Antibody Fv against an anti-sigma factor antagonist: how swaps at the interface changed predicted binding

The target was an anti-sigma factor antagonist from Carbonactinospora thermoautotrophica, possibly one domain of the full protein. The binder was an antibody Fv, with heavy chain HC and light chain LC. Both the structures and the binding changes described here came from computational models, and none of them was measured in an experiment.

Target sequence: MATVRSRGRGLAVVSVHGELDLSTAPQLRLLLCETIALARRDGPPTVVVDLADVPFADISGLDAVAGVVPAVRACGGRLRVARATPQIRRLLDLVPMPALLPLYDEVEQALEVV

Starting design, HC then LC: VH: QVQLVQSGAEVKKPGSSVKVSCKASGYTNPFGVMHWVRQAPGQGLEWMGWIIEELGITQYNEKFKGRVTITADKSTSTAYMELSSLRSEDTAVYYCARIDYIYIYWGQGTTVTVSS VL: DIQMTQSPSSLSASVGDRVTITCKASQNIEGYLAWYQQKPGKAPKSLISSANILQSGVPSRFSGSGSGTDFTLTISSLQPEDFATYFCQQYDTGPLTFGQGTKVEIK

In silico complex, binder last:
């Protein structure tokens, strides 16, 4: 499912496991919202969603991740995606979501971007 | 098809309060940020505040100095904006607007008239 | 507060003309800019979000461009139904702020 690691100063990493689709999206969305709420206590939230262990996603699953972007931005923060699999990268090329979901090859790159 | 439907027009006396509702339907992601914006006759648009419904977190425009309260009822998909201590200059059309991913949706507006 | 300055305040154009409206933000807002159309007595209609993303049901003659502080709305071939006032809005940083509007009149 997913694990959350706080890095302090508003930074958090959410590592997702398994498929990301309509059936798993509601639980992930709730976890991301809770992560944003907790991270914002230490500064503007930067949340990195690590997708290395997500072999398959559909549009509904990606919509769950993109759907929290307005809330993160309202809090003055950023949502970033790291280690997207080839399947997920191809899917993001087909939809207008990439402007909302900056992609990084490594989690540490996503955490360090100014 | 996303729709935001607001409550009907209201006429209020100075010093009273008004509470406008905005019911959202037809969205595929039930999570978003609901904004409230008003427009006085012949004037531009003025942002009043927002709520992140899932978190219950709000931010208000300081111009209103605590007269505005924004709430949400997740069970009915309805957001509320309450403006207290009404003055004649609060006469305006009040809009809700929802930001969902890349899409921005507007309610139809609620006319609030403040007069003696 | 981020100030949004539109140019021009009004313009007159003929059907078929290319119309360009600019919006300048007082600080970097990245791409968090929207364009709205409003006709008298009506709610605003969303045209563009994220500086360049066309909203559902909006004709392709509308386009947006820019990033950072300088943004442009373009109507490639003005139609009679495009008579309206156009507003830009930043949604990068609260308080959210709107441009003063540009009234487009069709000759």
């Amino acid at each position: 499912m997913a694990t959350v690691r706080s890095r302090g100063r508003g930074l958090a990493v959410v590592s997702v496991h398994g498929e990301l689709d309509l059936s798993t999206a509601p639980q992930l969305r709730l976890l991301l919202c809770e992560t944003i709420a907790l991270a914002r206590r230490d500064g503007p939230p930067t949340v990195v969603v690590d997708l290395a262990d997500v072999p398959f996603a559909d549009i509904s699953g990606l919509d769950a991740v993109a759907g929290v972007v307005p809330a993160v931005r309202a809090c003055g923060g950023r949502l970033r995606v790291a280690r997207a699999t080839p399947q997920i990268r191809r899917l993001l090329d087909l939809v207008p979501m990439p402007a909302l979901l900056p992609l990084y090859d490594e989690v540490e790159q996503a955490l360090e971007v100014v | 098809q996303v729709q935001l439907v607001q409550s009907g027009a209201e006429v209020k006396k100075p010093g009273s309060s008004v509470k406008v509702s905005c019911k959202a339907s037809g969205y595929t992601n039930p999570f978003g940020v609901m904004h409230w914006v008003r427009q006085a006759p012949g004037q531009g648009l003025e942002w009043m505040g927002w709520i992140i419904e899932e978190l219950g977190i709000t931010q208000y425009n300081e111009k209103f100095k605590g007269r505005v309260t924004i709430t949400a009822d997740k069970s009915t998909s309805t957001a509320y904006m309450e403006l207290s201590s009404l003055r004649s200059e609060d006469t305006a059309v009040y809009y809700c607007a929802r930001i969902d991913y890349i899409y921005i949706y507007w309610g139809q507006g609620t006319t609030v008239t403040v007069s003696s | 507060d981020i100030q949004m300055t539109q140019s021009p305040s009004s313009l007159s154009a003929s059907v078929g003309d290319r119309v360009t409206i600019t919006c300048k933000a007082s600080q970097n807002i990245e791409g968090y800019l929207a364009w709205y159309q409003q006709k008298p007595g009506k709610a605003p209609k969303s045209l563009i979000s994220s500086a360049n993303i066309l909203q559902s049901g909006v004709p392709s003659r509308f386009s947006g461009s820019g990033s950072g502080t300088d943004f442009t709305l373009t109507i490639s071939s003005l139609q009679p139904e495009d008579f309206a006032t156009y507003f830009c809005q930043q949604y990068d940083t609260g308080p959210l702020t709107f441009g003063q509007g540009t009234k487009v009149e069709i000759k």

Residues were numbered sequentially along each chain, not by an antibody scheme. In the starting design, HC covered most of a largely nonpolar helical surface. From CDR-H1, Asn29 packed on target Gly67, Phe31 on target Arg29, Cys33 and Val68, and Val33 on target Pro70 and Ala71. From CDR-H2, Trp50 lay on target Ala74, Ile52 on Ala71, Leu55 on Cys33 and Ile57 on Arg40. In CDR-H3, Ile99 met target Pro70, Ile102 met Leu100, and Tyr101 packed on Asp63, Ala66 and Gly67 while its side chain hydrogen-bonded to the backbone of Asp63. LC worked on a basic patch: Glu30 formed a salt bridge with target Arg78, Tyr32 packed on Arg73, and Asp92 held Arg73 through a salt bridge and a backbone hydrogen bond.

The first mutant combined V33I, L55F and Y101N, all in HC. It was predicted to diminish binding greatly, so the starting design remained the current lead. The model gave no trustworthy placement for the new side chains, so only the old contacts can guide an explanation. Tyr101 had been the broadest HC contact, and losing its aromatic ring may have hurt, though the three swaps were not separated.

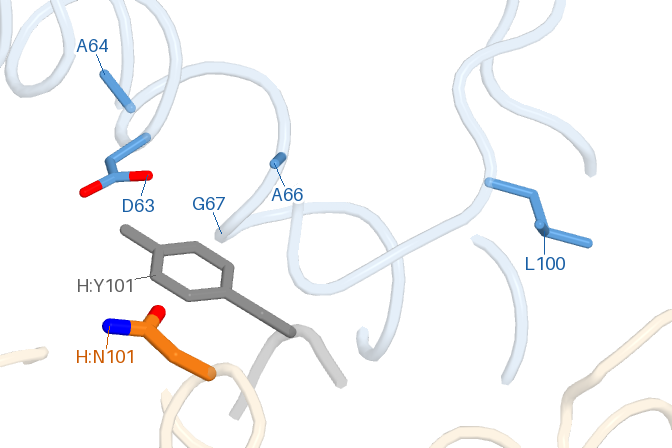
HC Y101N, with the old side chain in gray, the new one in orange and target residues Asp63, Ala64, Ala66, Gly67 and Leu100 in blue. Each close-up shows one of several predicted models, with close polar atoms joined by dashes; a bond that most other predictions lack is treated as absent in the text.

The next mutant paired I52E in HC with E30D in LC. Binding was predicted to diminish plainly, and the lead did not change. Ile52 had packed on target Ala71, and Glu30 had bridged to target Arg78; neither replacement was placed reliably. A likely reason is that Glu52 brought a charge to a nonpolar contact, but the shorter acid at LC 30 could also have contributed.

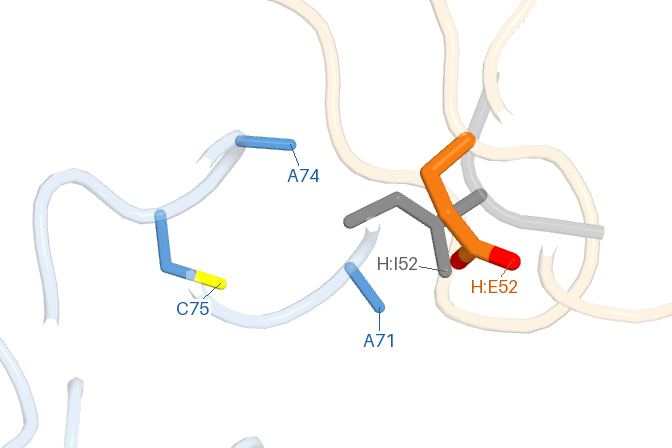
HC I52E, shown with target residues Ala71, Ala74 and Cys75.

Three HC swaps followed together: N29D, I52L and Y101K. This mutant was predicted to diminish binding greatly and was set aside. The original residues had touched target Gly67, Ala71 and the Asp63 to Gly67 stretch, respectively, and the model could not settle where the new ones went. Lys101, like Asn101 before it, had no aromatic ring to offer, which may be part of the loss.

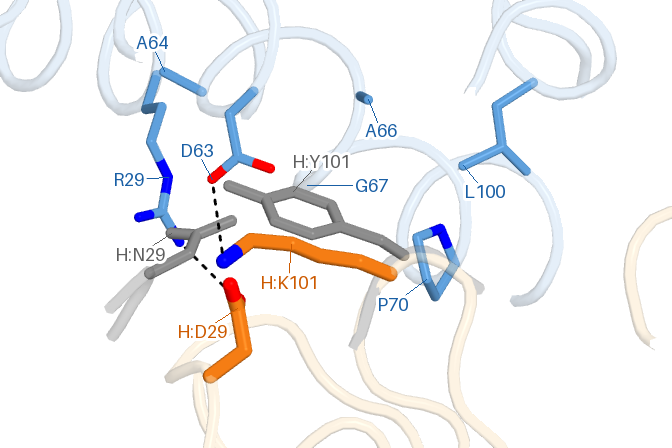
HC Y101K and N29D, shown with target residues Arg29, Asp63, Ala64, Ala66, Gly67, Pro70 and Leu100.

L55F in HC was then joined with D92N in LC. Predicted binding stayed about the same, and the lead was kept. Phe55 still packed on target Cys33 and added Glu34. Asn92 gave up the salt bridge with target Arg73 but kept the backbone hydrogen bond and made another hydrogen bond to it. HC Ile102 and LC Ile53 also picked up target Met97. Asn is polar enough to keep serving an arginine without a charge, which may be why little was lost.

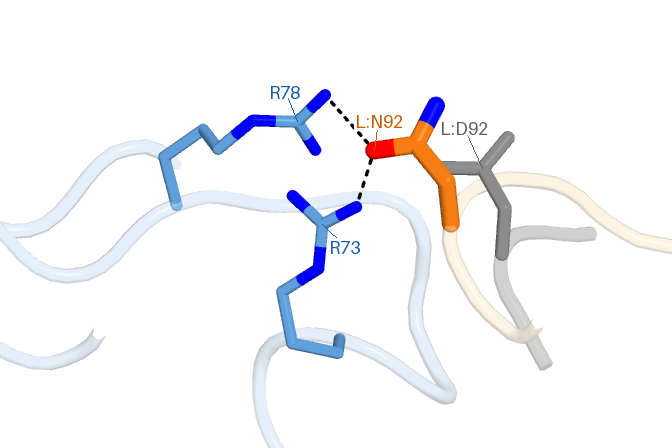
LC D92N, shown with target residues Arg73 and Arg78.

The mutant with F31Y and Y101F, both in HC, was likewise predicted to leave binding roughly level, and it did not replace the lead. Tyr31 kept target Arg29 and Cys33 but let go of Val68. Phe101 lost the hydrogen bond and packing at Asp63, along with Gly67, yet held Ala66 and reached Val69 and Met97. Contact with target Leu100 passed from HC Ile102 to LC Tyr32. Both positions kept an aromatic ring, which may account for the small effect.

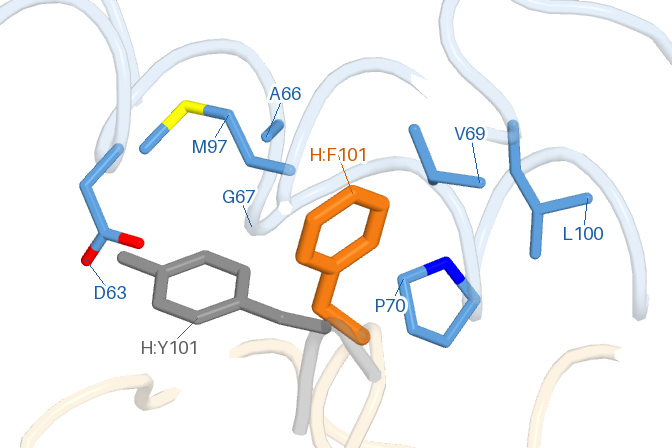
HC Y101F, shown with target residues Asp63, Ala66, Gly67, Val69, Pro70, Met97 and Leu100.

P30I and W50P in HC came next, along with D92S in LC. No real change in binding was predicted, and the current lead stood. Pro30 had only grazed target Arg29, and Ile30 had no lasting contact. Pro50 still packed on target Ala74, and Ser92 kept a hydrogen bond to Arg73. LC Glu30 moved its salt bridge from target Arg78 to Arg73, while LC Tyr32 packed on Leu100 and hydrogen-bonded to its backbone as HC Ile102 left it. These exchanges may have offset one another.

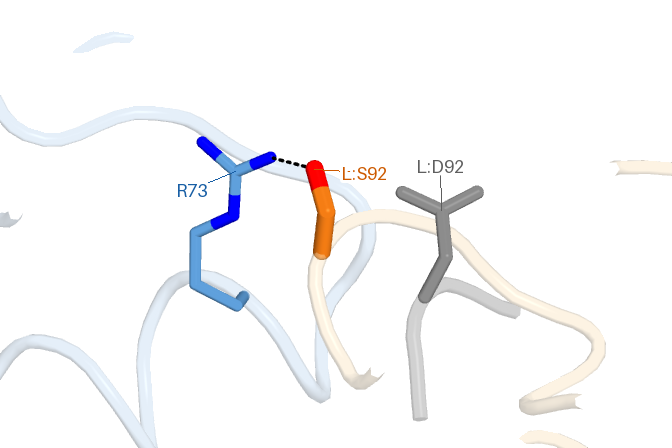
LC D92S, shown with target residue Arg73.

Another HC triple, F31L, L55K and Y101K, was predicted to diminish binding greatly, and the lead was unchanged. Again no dependable arrangement of the new side chains emerged. Phe31 and Leu55 had both packed on target Cys33, and Tyr101 had covered Asp63, Ala66 and Gly67. Two lysines in place of nonpolar or aromatic side chains probably suited this surface poorly, though the share of each swap is unknown.

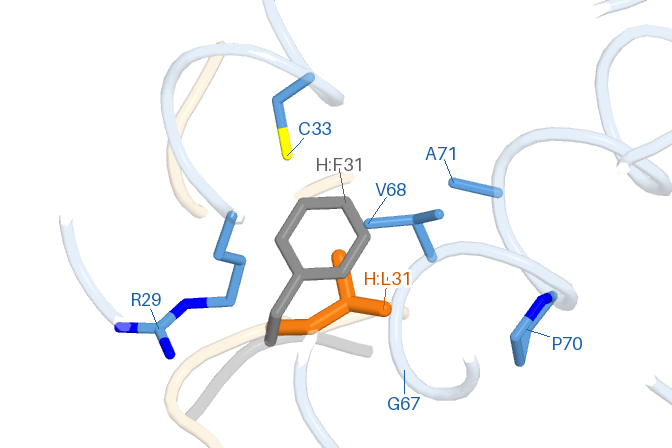
HC F31L, with the variant laid onto the earlier design's pose and target residues Arg29, Cys33, Gly67, Val68, Pro70 and Ala71 drawn.

N29R, V33Y and I99H, all in HC, made up the following mutant. It was predicted to diminish binding plainly and was not carried forward. Asn29 had packed on target Gly67, Val33 on Pro70 and Ala71, and Ile99 on Pro70; the new contacts could not be resolved. Tyr33 may have been too bulky where Val33 had fitted, but Arg29 and His99 changed the chemistry too.

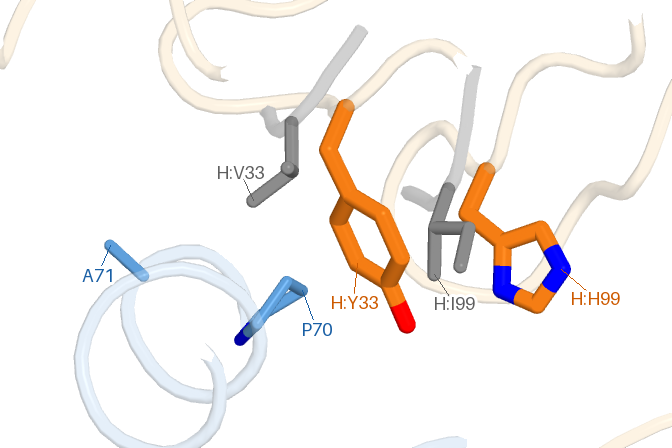
HC V33Y and I99H, shown with target residues Pro70 and Ala71.

The mutant after that carried F31I and I102L in HC and T93R in LC. It was predicted to boost binding greatly and became the current lead. Ile31 kept target Arg29 and Cys33 but not Val68, while Leu102 packed on Ala99 as well as Leu100. HC Tyr101 gained Leu100 and lost its packing on Asp63, and LC Tyr32 reached Arg78. Arg93 had no steady contact, as Thr93 had none. These modest shifts do not explain so large a gain.

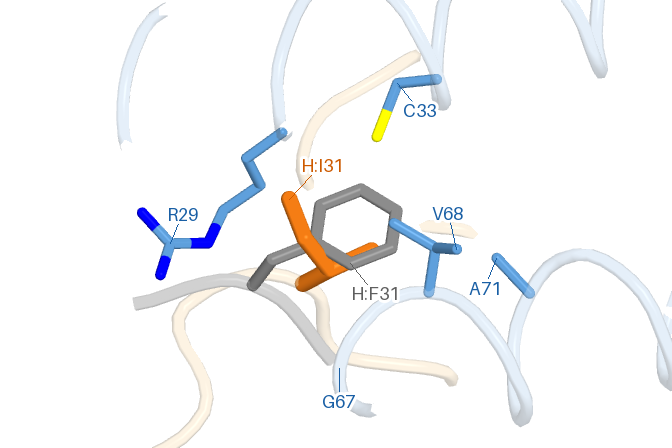
HC F31I, shown with target residues Arg29, Cys33, Gly67, Val68 and Ala71.

On this new lead, I99V in HC was tried with Y32L and D92L in LC. Binding was predicted to hold about level, so the lead stayed. Val99 still packed on target Pro70, a mild change between two nonpolar side chains. In LC, Leu32 only grazed Arg78, where Tyr32 had packed on both Arg73 and Arg78, and Leu92 lost the salt bridges Asp92 had made with the same two arginines. The contacts do not show what made up for this.

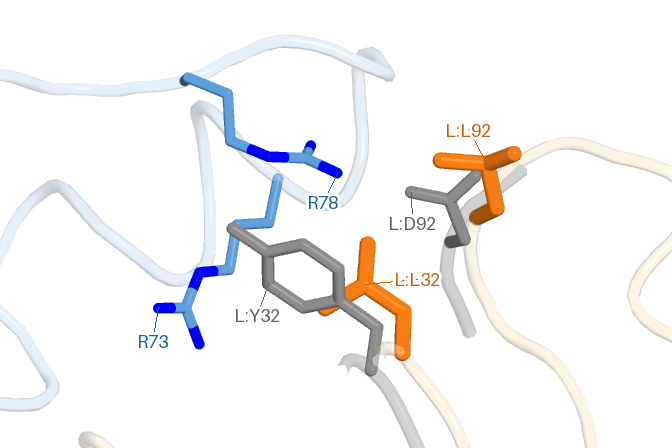
LC D92L and Y32L, shown with target residues Arg73 and Arg78.

P30D, I31F and Y101N, all in HC, were then combined. This mutant was predicted to diminish binding greatly, leaving the lead in place. Phe31 packed well, on target Arg29, Leu30 and Cys33, but Asp30 lost Pro30's contact with Arg29, and Asn101 kept only Gly67 of the Ala66, Gly67 and Leu100 that Tyr101 had touched. The binder shifted, and new LC contacts with target Leu100 and Pro96 did not compensate. The small, polar Asn101 probably covered too little surface, though Asp30 may share the blame.

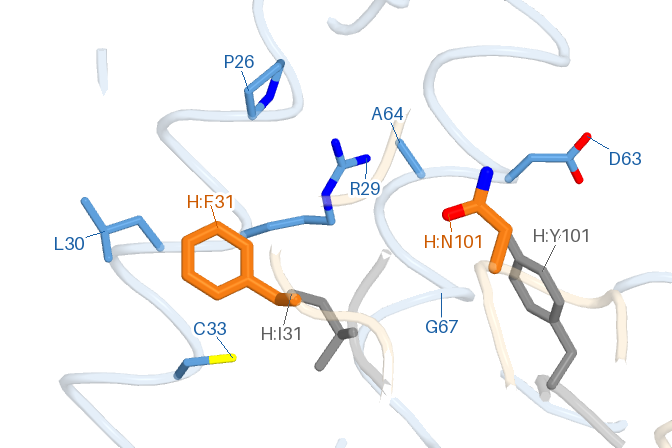
HC I31F and Y101N, shown with target residues Pro26, Arg29, Leu30, Cys33, Asp63, Ala64 and Gly67.

W50S and L102F in HC were joined by D92M in LC. Binding was predicted to diminish plainly, and the lead was retained. Ser50 lost target Ala74 and Cys75, which HC Ile52 and Ile57 partly took over. Phe102 exchanged Ala99 for Pro96 while holding Leu100. Met92 kept a backbone hydrogen bond to Arg73 but no salt bridge. Ser50 was perhaps too small and polar to replace Trp50's packing; the other two swaps cannot be ruled out.

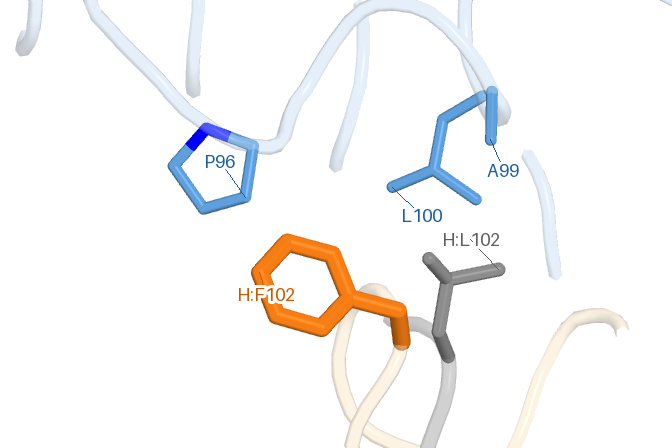
HC L102F, shown with target residues Pro96, Ala99 and Leu100.

The next HC mutant held N29D, P30A and L55Q. It was predicted to diminish binding greatly and was dropped. Asn29 had hydrogen-bonded to the backbone of target Gly67 and packed there; Asp29 instead made a backbone hydrogen bond to target Arg29. Ala30 merely grazed Arg29 and Gly67, whereas Gln55 kept Cys33 and added Ala37. The binder shifted, and HC Ile99 and Leu102 lost Pro70 and Leu100. Weaker packing by the smaller Ala30 may have contributed, but no single swap can be blamed.

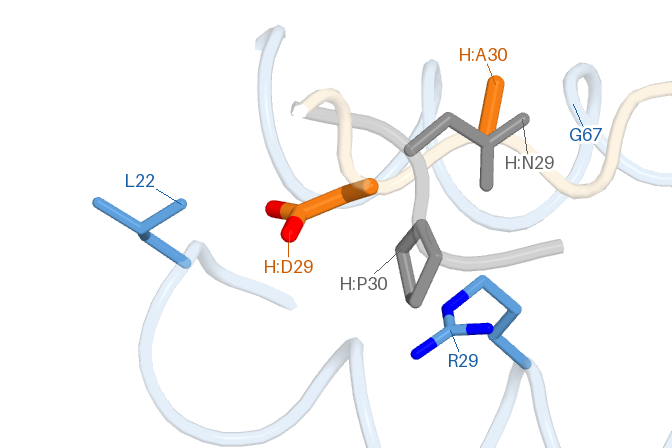
HC N29D and P30A, with the old binder laid onto the new pose and target residues Leu22, Arg29 and Gly67 drawn.

N29D returned, this time with I99E, also in HC. Predicted binding was about the same, and the lead did not move. Asp29 traded its Gly67 contacts for a salt bridge with target Arg29, and Glu99 still packed on Pro70 while adding a salt bridge with Arg73. Elsewhere, HC Trp50 lost Cys75. The new pairings of opposite charge may have balanced what was given up.

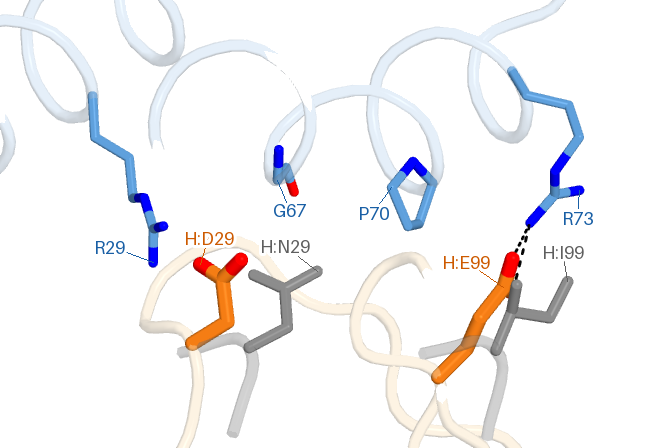
HC N29D and I99E, shown with target residues Arg29, Gly67, Pro70 and Arg73.

Two LC swaps in CDR-L2, S50D and I53Y, made the following mutant. It was predicted to boost binding plainly and became the current lead. Ser50 had touched nothing steadily, whereas Asp50 formed a salt bridge with target Arg73. Tyr53 lost even the faint touch Ile53 had made on Ala99. HC Ile31 and Tyr101 also regained Val68 and Asp63. The new acid facing an arginine is the likeliest source of the gain, although Tyr53 was not tested alone.

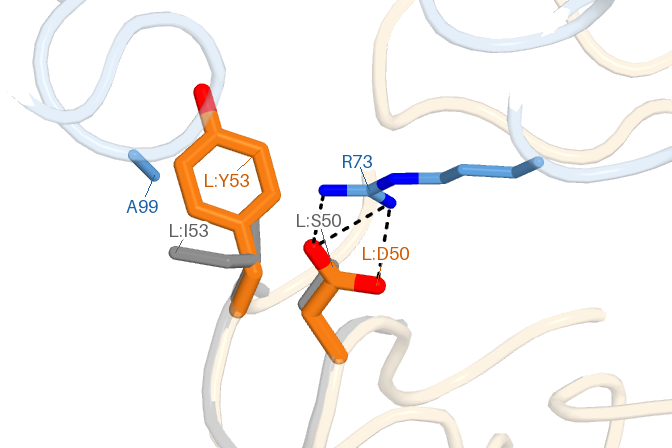
LC S50D and I53Y, shown with target residues Arg73 and Ala99.

Y101F in HC was then combined with D92N and P95T in LC. This mutant was predicted to boost binding plainly, and it took over as the current lead. Phe101 lost the hydrogen bond and packing at target Asp63 but kept Ala66 and Gly67 and added Met97 and Leu100. Asn92 replaced a salt bridge with Arg78 by two hydrogen bonds, one from its backbone. Thr95 touched nothing steadily. LC Arg93 now packed on Gly76 and hydrogen-bonded to its backbone, despite sitting near the like charge of Arg78. Phe101's wider nonpolar packing may have helped, but the swaps were not separated.

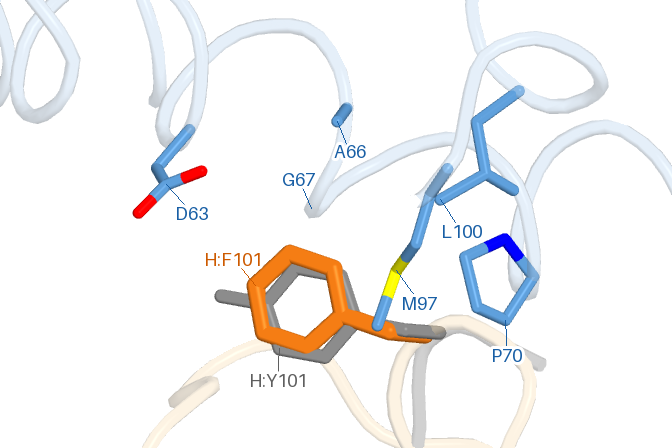
HC Y101F, shown with target residues Asp63, Ala66, Gly67, Pro70, Met97 and Leu100.

That last mutant was the overall best, with predicted binding far stronger than the starting design's.

Final design, HC then LC: VH: QVQLVQSGAEVKKPGSSVKVSCKASGYTNPIGVMHWVRQAPGQGLEWMGWIIEELGITQYNEKFKGRVTITADKSTSTAYMELSSLRSEDTAVYYCARIDFLYIYWGQGTTVTVSS VL: DIQMTQSPSSLSASVGDRVTITCKASQNIEGYLAWYQQKPGKAPKSLISDANYLQSGVPSRFSGSGSGTDFTLTISSLQPEDFATYFCQQYNRGTLTFGQGTKVEIK

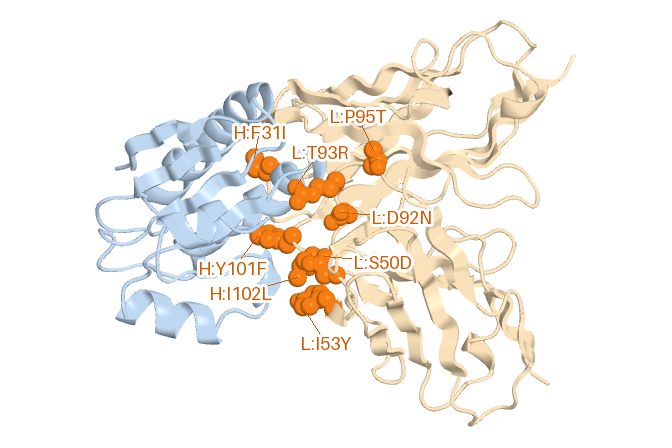
The whole final complex, with the target in pale blue, the binder in pale orange and the side chains that differ from the start as orange spheres.

Taken together, the predictions favor an HC that lays nonpolar and aromatic side chains on the target's helices and an LC that answers its arginines. HC 101 seems to need an aromatic ring: Tyr and Phe both served, while every mutant with Asn or Lys there fell greatly, always alongside other swaps. HC 31 accepted Phe, Tyr and Ile against target Arg29 and Cys33. Val33, Ile52 and Leu55 are best kept nonpolar and close to their present size, although Phe55 held up once. At HC 50, Trp or Pro could pack on target Ala74, while Ser could not. HC 99 tolerated Val, and also Glu, which could pair with Arg73. Leu suited HC 102. Asn29 and Pro30 are safest left alone, since Asp29 gave mixed results and Asp30 and Ala30 appeared only in losing combinations. In LC, acids at 30 and 50 suit target Arg78 and Arg73, whereas 92 was forgiving, with Asn, Ser and Leu all holding up. The main things to avoid are lysine in the HC contact surface, a charge at HC 52, and small polar residues where HC 50 and 101 need to pack.